User: The target is an ASCH domain-containing protein from the Parcubacteria group: MKTWILRIRAENRIIFNQIKSGRKKVETRAFGFTKTGKNFRSVQKGDTLLFMCSRARLRKKVKKIKKFRTIDVFFEKVNQKLVWPHLERRTLSEIKKQYYAYPGYKERIWKHGLVAFWI

The starting binder is a nanobody: EVQLVESGGGLVQPGGSLRLSCAASDYDISLYSAGWYRQAPGKGREFVAAIDRDGDTYYADSVKGRFTISRDNSKNTVYLQMNSLRAEDTAVYYCAADTGNETGDLYWGQGTQVTVSS

Structure prediction before any mutation:
């Protein structure tokens, strides 16, 4: 059993709160090696995700893991409300814009895919 | 059995053009995303271009403006038009298509060699 640190920016505190309440059921990360050498590909069922938002901390066990090469397949098979229960339903184009806005995510997702954690 | 068959590779001078084709069988090439990856000797396989099921296109920064991906659904085929070719574009080019599974797998072609040399 391992513990993995997932940082949430202070401006995204509402996402942290959705995890805390149990309304957010699915967390996603792009595959690939990070700058710090972390590889979310190695996360296993039963591992702990430690969410950190400013000074707040929250532990969730990984219940299930699914892997997707593309955003298209992910949101065909996974309801977006499980990921963002606090947002109105968005088009796939809007979701892709969000994911690809992070530096390097477009190429990382196309190269390595996306992992989804049920929490 | 799903098969992806690439064609159109070859030897070309710098500044030249090639058009790669990827014909799919037992798989609807428009169902999910399809695209092109390449692998140069001694390097890992890298993303080149993709077209998603909505028809939106995506390119690695290194090929943007020079390469164009397209799909012809009536022929179940994906194309890569490569213009302004450079020596660093030399690689085996692989067609790939999203399996739609929940393990992140792609179907892969066998690859076609592109060599850019004077």
């Amino acid at each position: 059993m391992k513990t993995w640190i997932l940082r949430i920016r202070a401006e995204n505190r509402i996402i942290f709160n959705q995890i805390k309440s149990g309304r957010k059921k699915v967390e996603t990360r792009a595959f690939g090696f990070t700058k710090t050498g972390k590889n979310f590909r190695s996360v296993q069922k039963g591992d702990t995700l430690l969410f950190m938002c400013s000074r707040a901390r929250l532990r969730k066990k990984v219940k299930k893991i699914k892997k997707f090469r593309t955003i298209d397949v992910f949101f065909e098979k996974v309801n977006q409300k499980l990921v963002w229960p606090h947002l109105e339903r968005r088009t796939l184009s809007e979701i892709k814009k969000q994911y690809y806005a992070y530096p390097g995510y477009k190429e990382r997702i196309w190269k390595h895919g996306l992992v989804a954690f049920w929490i | 059995e799903v098969q992806l068959v690439e064609s159109g590779g070859g030897l070309v001078q710098p500044g030249g053009s090639l058009r790669l084709s990827c014909a799919a069988s037992d798989y609807d090439i428009s169902l999910y995303s399809a695209g092109w990856y390449r692998q140069a000797p001694g390097k890992g396989r890298e993303f080149v271009a993709a077209i998603d099921r909505d028809g939106d296109t995506y390119y690695a920064d290194s090929v943007k403006g020079r390469f164009t991906i397209s799909r012809d659904n009536s022929k179940n085929t994906v194309y890569l038009q490569m213009n302004s070719l450079r020596a660093e574009d030399t690689a085996v080019y692989y067609c790939a298509a999203d399996t739609g599974n929940e393990t992140g797998d792609l179907y892969w072609g066998q690859g076609t060699q592109v060599t850019v040399s004077s």

Where do they meet?

Expert: The site spans a target strand at Lys66 to Phe68, loop residues Arg69 and Thr70, and helical residues including Asp72, Glu76, Lys96 and Trp110. Numbering is sequential along each chain, without an antibody scheme. All structures and binding outcomes here are computed, not measured. Each variant is compared with the reference, the best design so far.

User: Binder Leu31, in CDR1, has no steady target contact. Should the Leu31 to Arg variant bind worse than the reference?

Expert: No, it should bind better, and it becomes the reference. Arg31 forms a salt bridge with target Glu76, which probably explains the gain. Elsewhere, binder Tyr37 gains a hydrogen bond to target Arg69, while hydrogen bonds from binder Ser33, Tyr59 and Gly104 are lost.

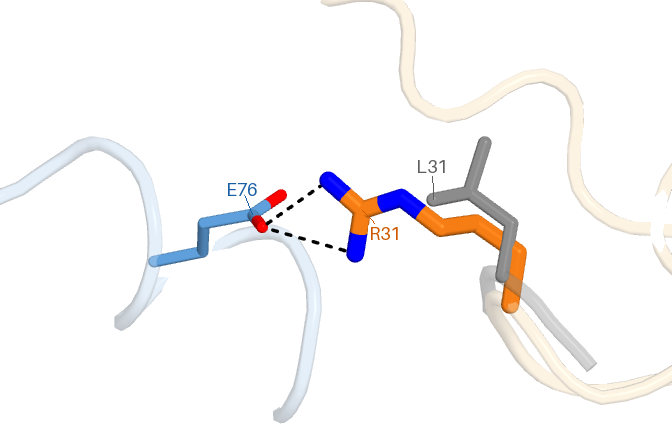
Leu31 to Arg beside target Glu76, with the old side chain gray, the new one orange and the target blue. Dashes in these pictures mark polar contacts in a single prediction; the text counts only contacts that most of the models share.

User: Binder Asp98, in CDR3, hydrogen-bonds to target Thr70. How does Asp98 to Tyr alter recognition?

Expert: Predicted recognition worsens sharply. The variant has no reliable pose, so its contacts are unknown. A bulky ring may not fit where the short carboxylate makes its bond.

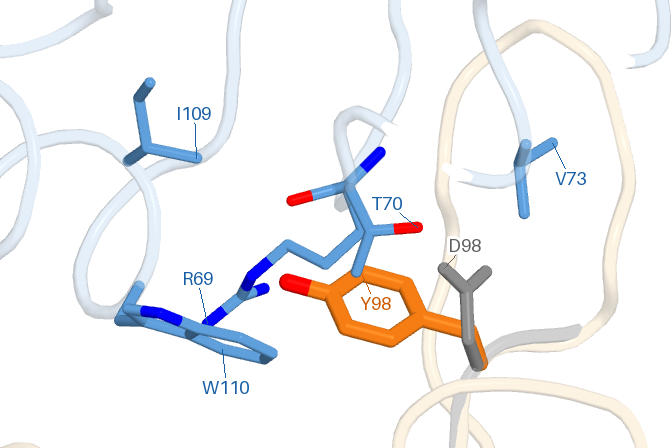
Asp98 to Tyr, overlaid on the reference pose near target Arg69, Thr70 and Trp110.

User: Binder Tyr58, in CDR2, lies against target Tyr100, Lys106 and Trp110. Give me a call on Tyr58 to His: keep, cut, or indifferent?

Expert: Indifferent; predicted binding is flat, so tyrosine stays. Histidine touches the same residues, suggesting that a smaller ring can do the same job.

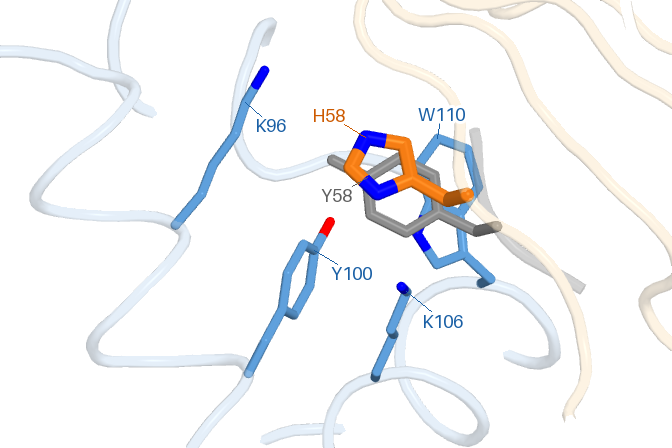
Tyr58 to His among target Tyr100, Lys106 and Trp110.

User: Binder Asp56, in CDR2, only grazes target Lys96. I'm worried Asp56 to Trp might wreck binding. Should I be?

Expert: No, it is predicted to leave binding about the same, and the reference stands. Tryptophan merely brushes target Ser93 and Lys96, so its large surface probably goes unused.

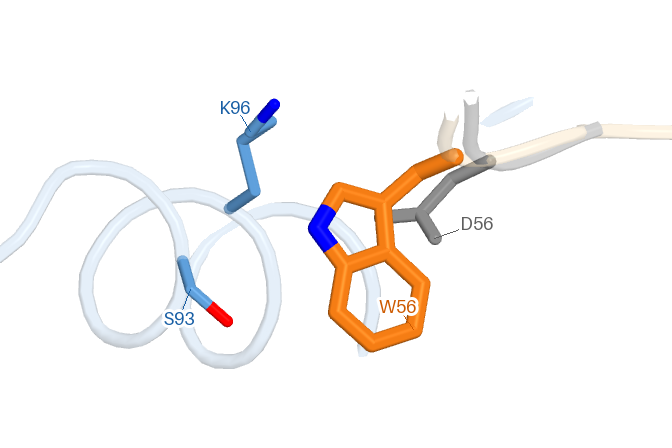
Asp56 to Trp near target Ser93 and Lys96.

User: Back at binder Asp98 and its hydrogen bond to target Thr70, in which direction does Asp98 to Trp push binding?

Expert: Steeply downward in the prediction, with no dependable placement of the binder. As with tyrosine, the cause could be crowding, loss of the carboxylate, or both.

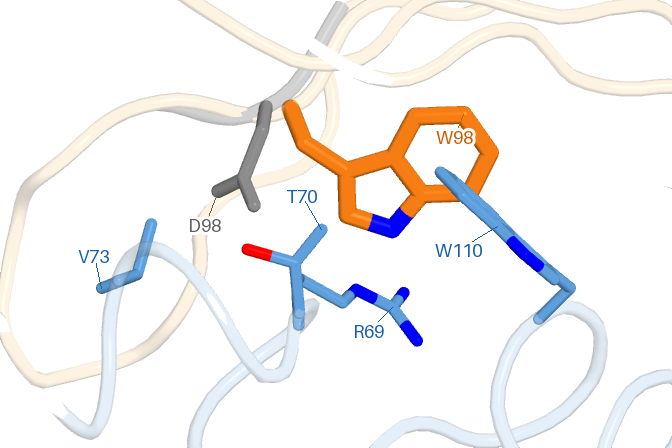
Asp98 to Trp with target Arg69, Thr70, Val73 and Trp110.

User: Binder Leu106, in CDR3, rests against target Arg69. Does Leu106 to Asp make a better or a worse binder?

Expert: A far worse one, by prediction, and its pose is uncertain. Although aspartate might seem a natural partner for arginine, leucine may be covering the hydrocarbon part of that side chain, which a short, charged group does poorly.

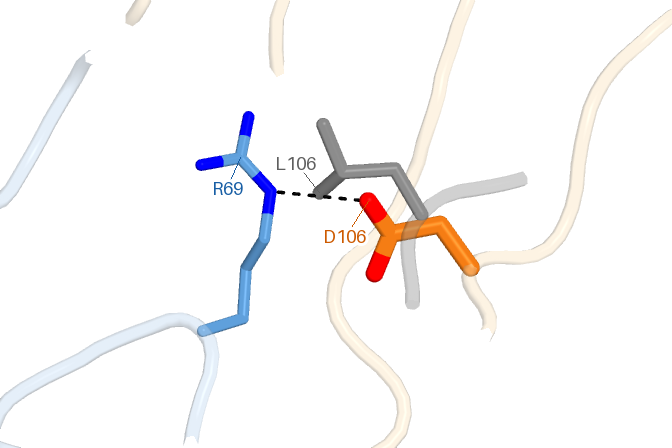
Leu106 to Asp beside target Arg69.

User: Binder Asp52, in CDR2, forms a salt bridge with target Lys96 but sits near the like charge of target Asp72. Should Asp52 to Arg bind worse than the reference?

Expert: Yes, it is expected to bind far worse, and no trustworthy pose emerges. Any relief of repulsion from Asp72 is probably outweighed by losing the bridge and bringing a long, positive side chain near Lys96.

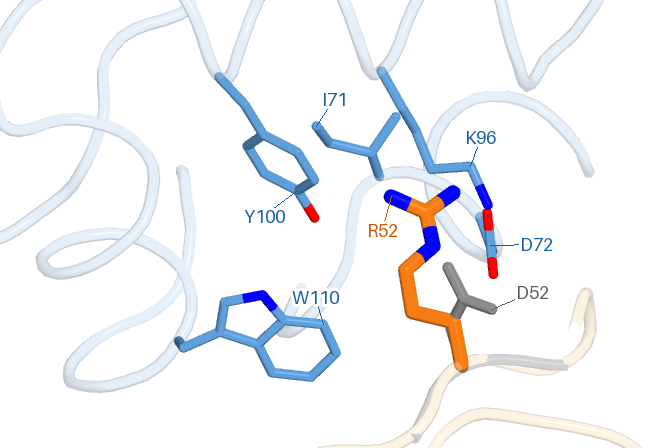
Asp52 to Arg, overlaid on the reference pose near target Asp72, Lys96 and Trp110.

User: How does Tyr58 to Glu alter recognition, given the binder ring's contacts with target Tyr100, Lys106 and Trp110?

Expert: Modelled recognition worsens. Glu58 still touches Trp110 and forms a salt bridge with Lys106, but it leaves Tyr100 and approaches the negative target Glu107. That repulsion and the missing ring may cost more than the bridge returns.

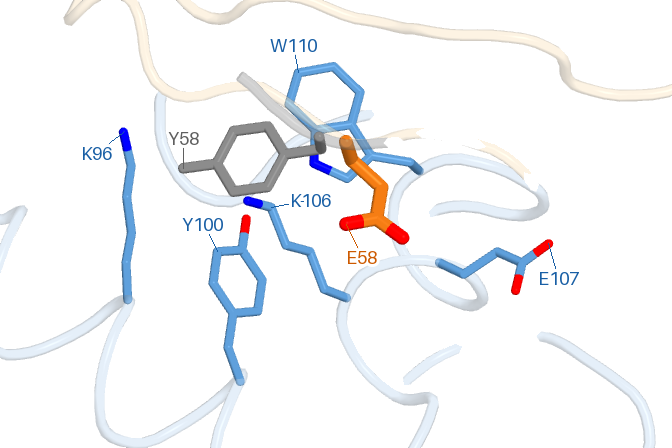
Tyr58 to Glu among target Tyr100, Lys106, Glu107 and Trp110.

User: For that same binder tyrosine and its contacts, what is the call on Tyr58 to Phe: keep, cut, or indifferent?

Expert: Keep; predicted binding improves, and Phe58 joins Arg31 in the reference. The ring retains target Lys106 and Trp110 and trades Tyr100 for Glu107 and Lys111. Without the hydroxyl, it may settle better against their nonpolar portions.

Other contacts shift too, so the cause is uncertain. Target Trp110 gains contact with binder Asp52 but loses Ser33, Tyr37 and Phe47, while binder Asp98 now touches target Arg69.

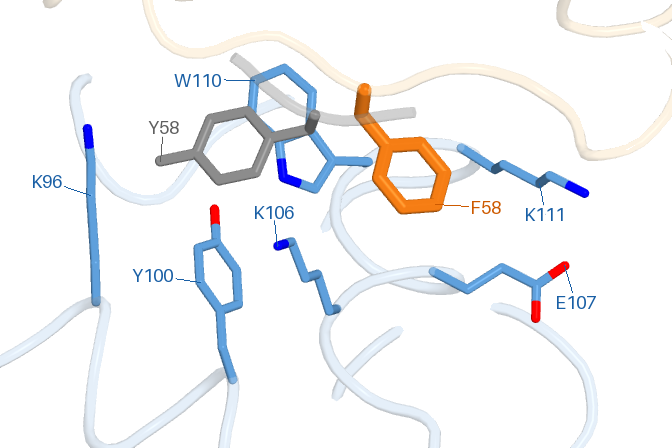
Tyr58 to Phe among target Lys106, Glu107, Trp110 and Lys111.

User: Binder Gly100, in CDR3, hydrogen-bonds through its backbone to target Lys77. Which way does Gly100 to Leu push binding?

Expert: Downward, in the model. The backbone bond survives, but binder Tyr32 loses contact with target Val73. The added side chain may disturb nearby packing or restrict the loop.

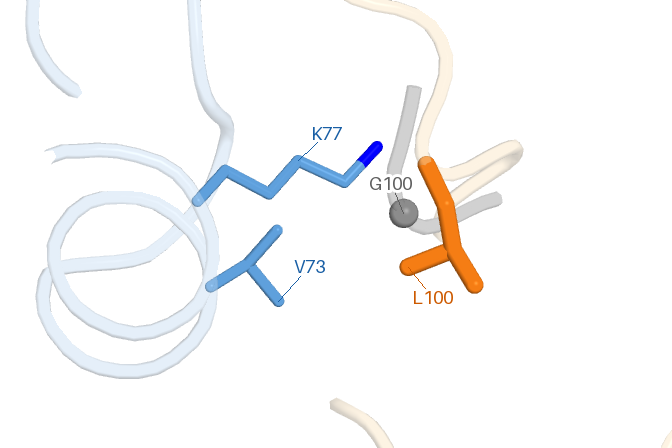
Gly100 to Leu near target Val73 and Lys77.

User: Binder Asp52 now touches target Trp110 as well as pairing with Lys96 near Asp72. Should I worry about Asp52 to Ile?

Expert: Yes, binding is predicted to worsen greatly, with no well-defined pose. Isoleucine and arginine both remove the bridge to Lys96, which suggests that the negative charge here is valuable despite its acidic neighbour.

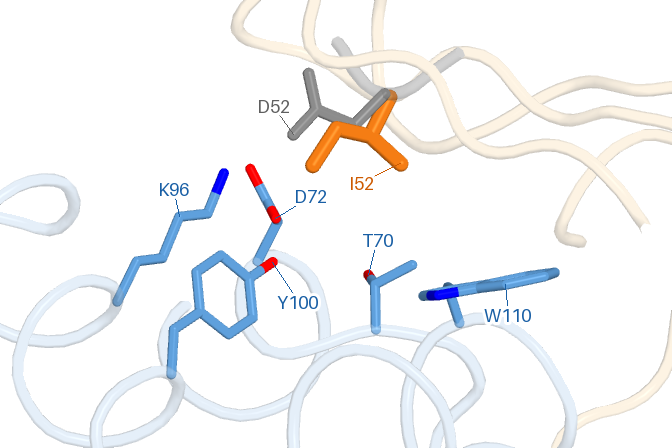
Asp52 to Ile with target Asp72, Lys96 and Trp110.

User: Returning to binder Gly100 and its backbone bond to target Lys77, does Gly100 to Ser make a better or a worse binder?

Expert: A worse one, as computed. Serine keeps the bond and adds contact with target Val73, so the contacts do not explain the decline. Since leucine also fares worse, the loop may need a backbone shape that glycine adopts most easily.

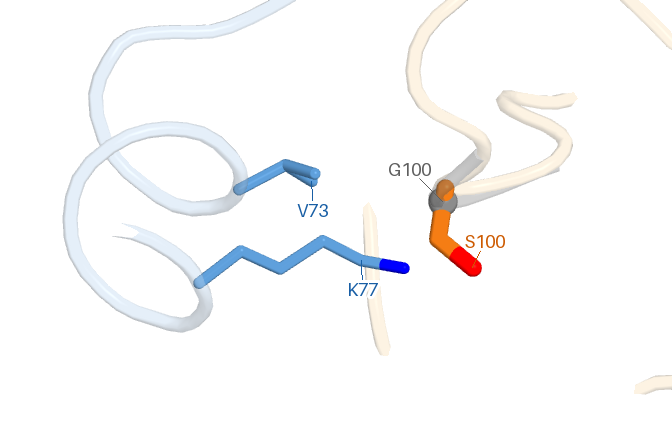
Gly100 to Ser near target Val73 and Lys77.

User: Binder Glu102, in CDR3, touches target Lys66, Phe68 and Lys77, with a salt bridge to Lys66 and a backbone-to-backbone hydrogen bond with Lys67. Should Glu102 to Asp bind worse?

Expert: No, it is expected to bind about as well as the reference, which keeps glutamate. Aspartate no longer reaches Lys77 but preserves the other interactions, and these appear sufficient.

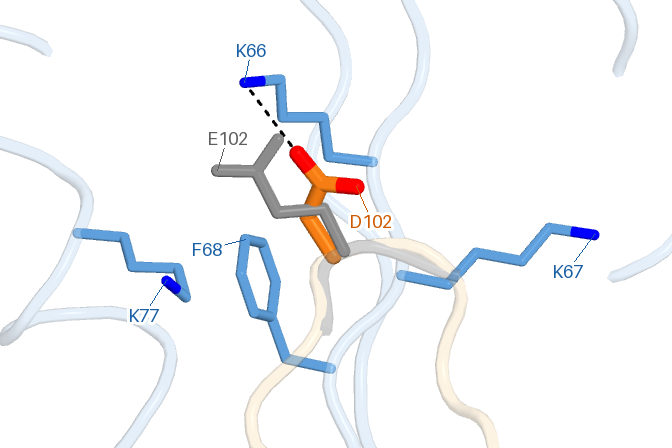
Glu102 to Asp beside target Lys66, Lys67, Phe68 and Lys77.

User: Binder Tyr32, in CDR1, sits against target Val73 and Glu76 and hydrogen-bonds to the latter. How does Tyr32 to Ala alter recognition?

Expert: Recognition is predicted to worsen. Alanine makes no lasting target contact. Binder Ser33 picks up target Thr70, and binder Asp52 and Arg53 gain interactions with target Asp72, but these apparently cannot replace the ring and its hydroxyl.

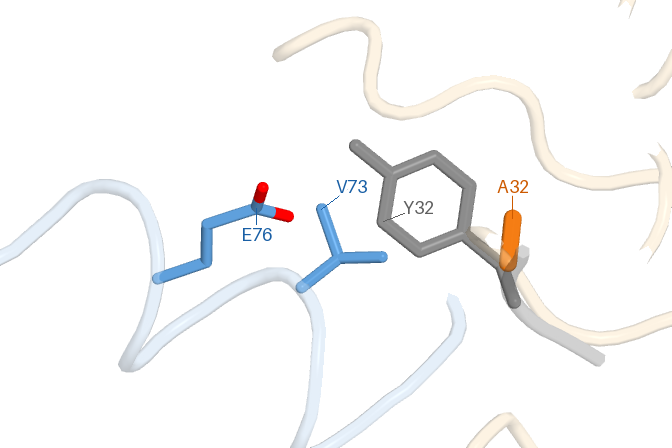
Tyr32 to Ala beside target Val73 and Glu76.

User: Binder Glu102 pairs with target Lys66 while lying along that strand. Is Glu102 to Trp a keep, a cut, or indifferent?

Expert: Cut; computed binding worsens. Tryptophan retains the packing and backbone bond and also reaches target Val78, but the salt bridge is gone. Given that aspartate is tolerated, charge seems to matter more here than added surface.

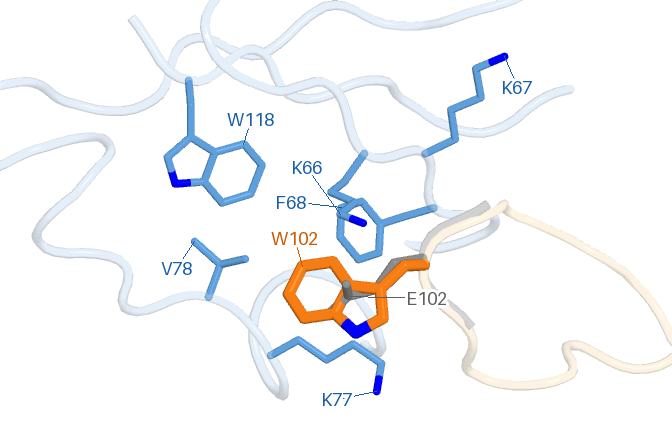
Glu102 to Trp with target Lys66, Phe68, Lys77 and Val78.

User: The backbone of binder Glu102 also bonds to target Lys67. In which direction does Glu102 to Pro push binding?

Expert: Far downward, by prediction, and the binder cannot be placed reliably. Proline removes the charge, lacks a backbone NH and constrains the chain, so it may disrupt the pairing with the target strand as well as the salt bridge.

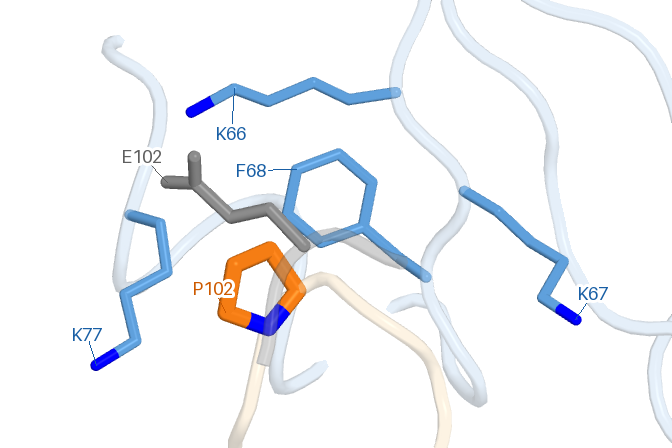
Glu102 to Pro beside target Lys66, Lys67, Phe68 and Lys77.

User: Binder Arg53, in CDR2, leans on target Asp72 in the reference. Should I worry that Arg53 to Tyr might wreck binding?

Expert: Yes, predicted binding is far worse. There is no credible pose to inspect, but a flexible, positive side chain plausibly suits the acidic patch of target Asp72 and Glu76 better than a neutral ring.

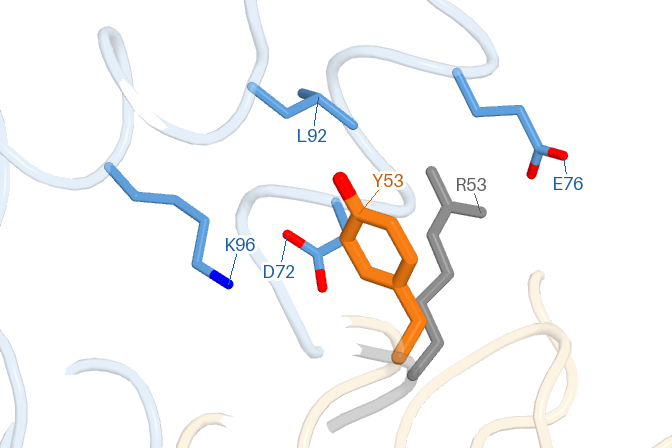
Arg53 to Tyr near target Asp72, Glu76, Leu92 and Lys96.

User: Which design comes out best overall?

Expert: The one carrying the substitutions Leu31 to Arg and Tyr58 to Phe: EVQLVESGGGLVQPGGSLRLSCAASDYDISRYSAGWYRQAPGKGREFVAAIDRDGDTFYADSVKGRFTISRDNSKNTVYLQMNSLRAEDTAVYYCAADTGNETGDLYWGQGTQVTVSS

It is predicted to bind far better than the start, with moderate confidence in the modelled interface.

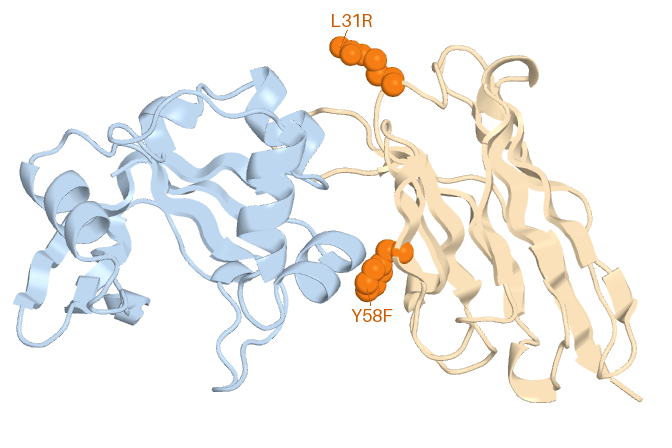
The whole final complex, with the target pale blue, the binder pale orange and side chains that differ from the start as orange spheres.

User: What does this target want from a binder?

Expert: The predictions favor charges matched to each patch: binder Arg31 at target Glu76, Arg53 near target Asp72, Asp52 at target Lys96, and either acid at binder position 102 for target Lys66. They also favor binder Tyr32 against target Val73 and Glu76, and a ring at position 58 beside target Trp110, with phenylalanine the best tried. In CDR3, the backbone of residues 102 to 104 pairs with target Lys67, supported by a small, polar Asp98 at target Thr70, a flexible Gly100 and a nonpolar Leu106 against target Arg69.

The predicted penalties are largest for big aromatics at binder position 98, arginine or isoleucine at 52, tyrosine at 53, proline at 102 and aspartate at 106. The models also argue against trimming Tyr32, adding a side chain at 100, or placing glutamate at 58 or tryptophan at 102.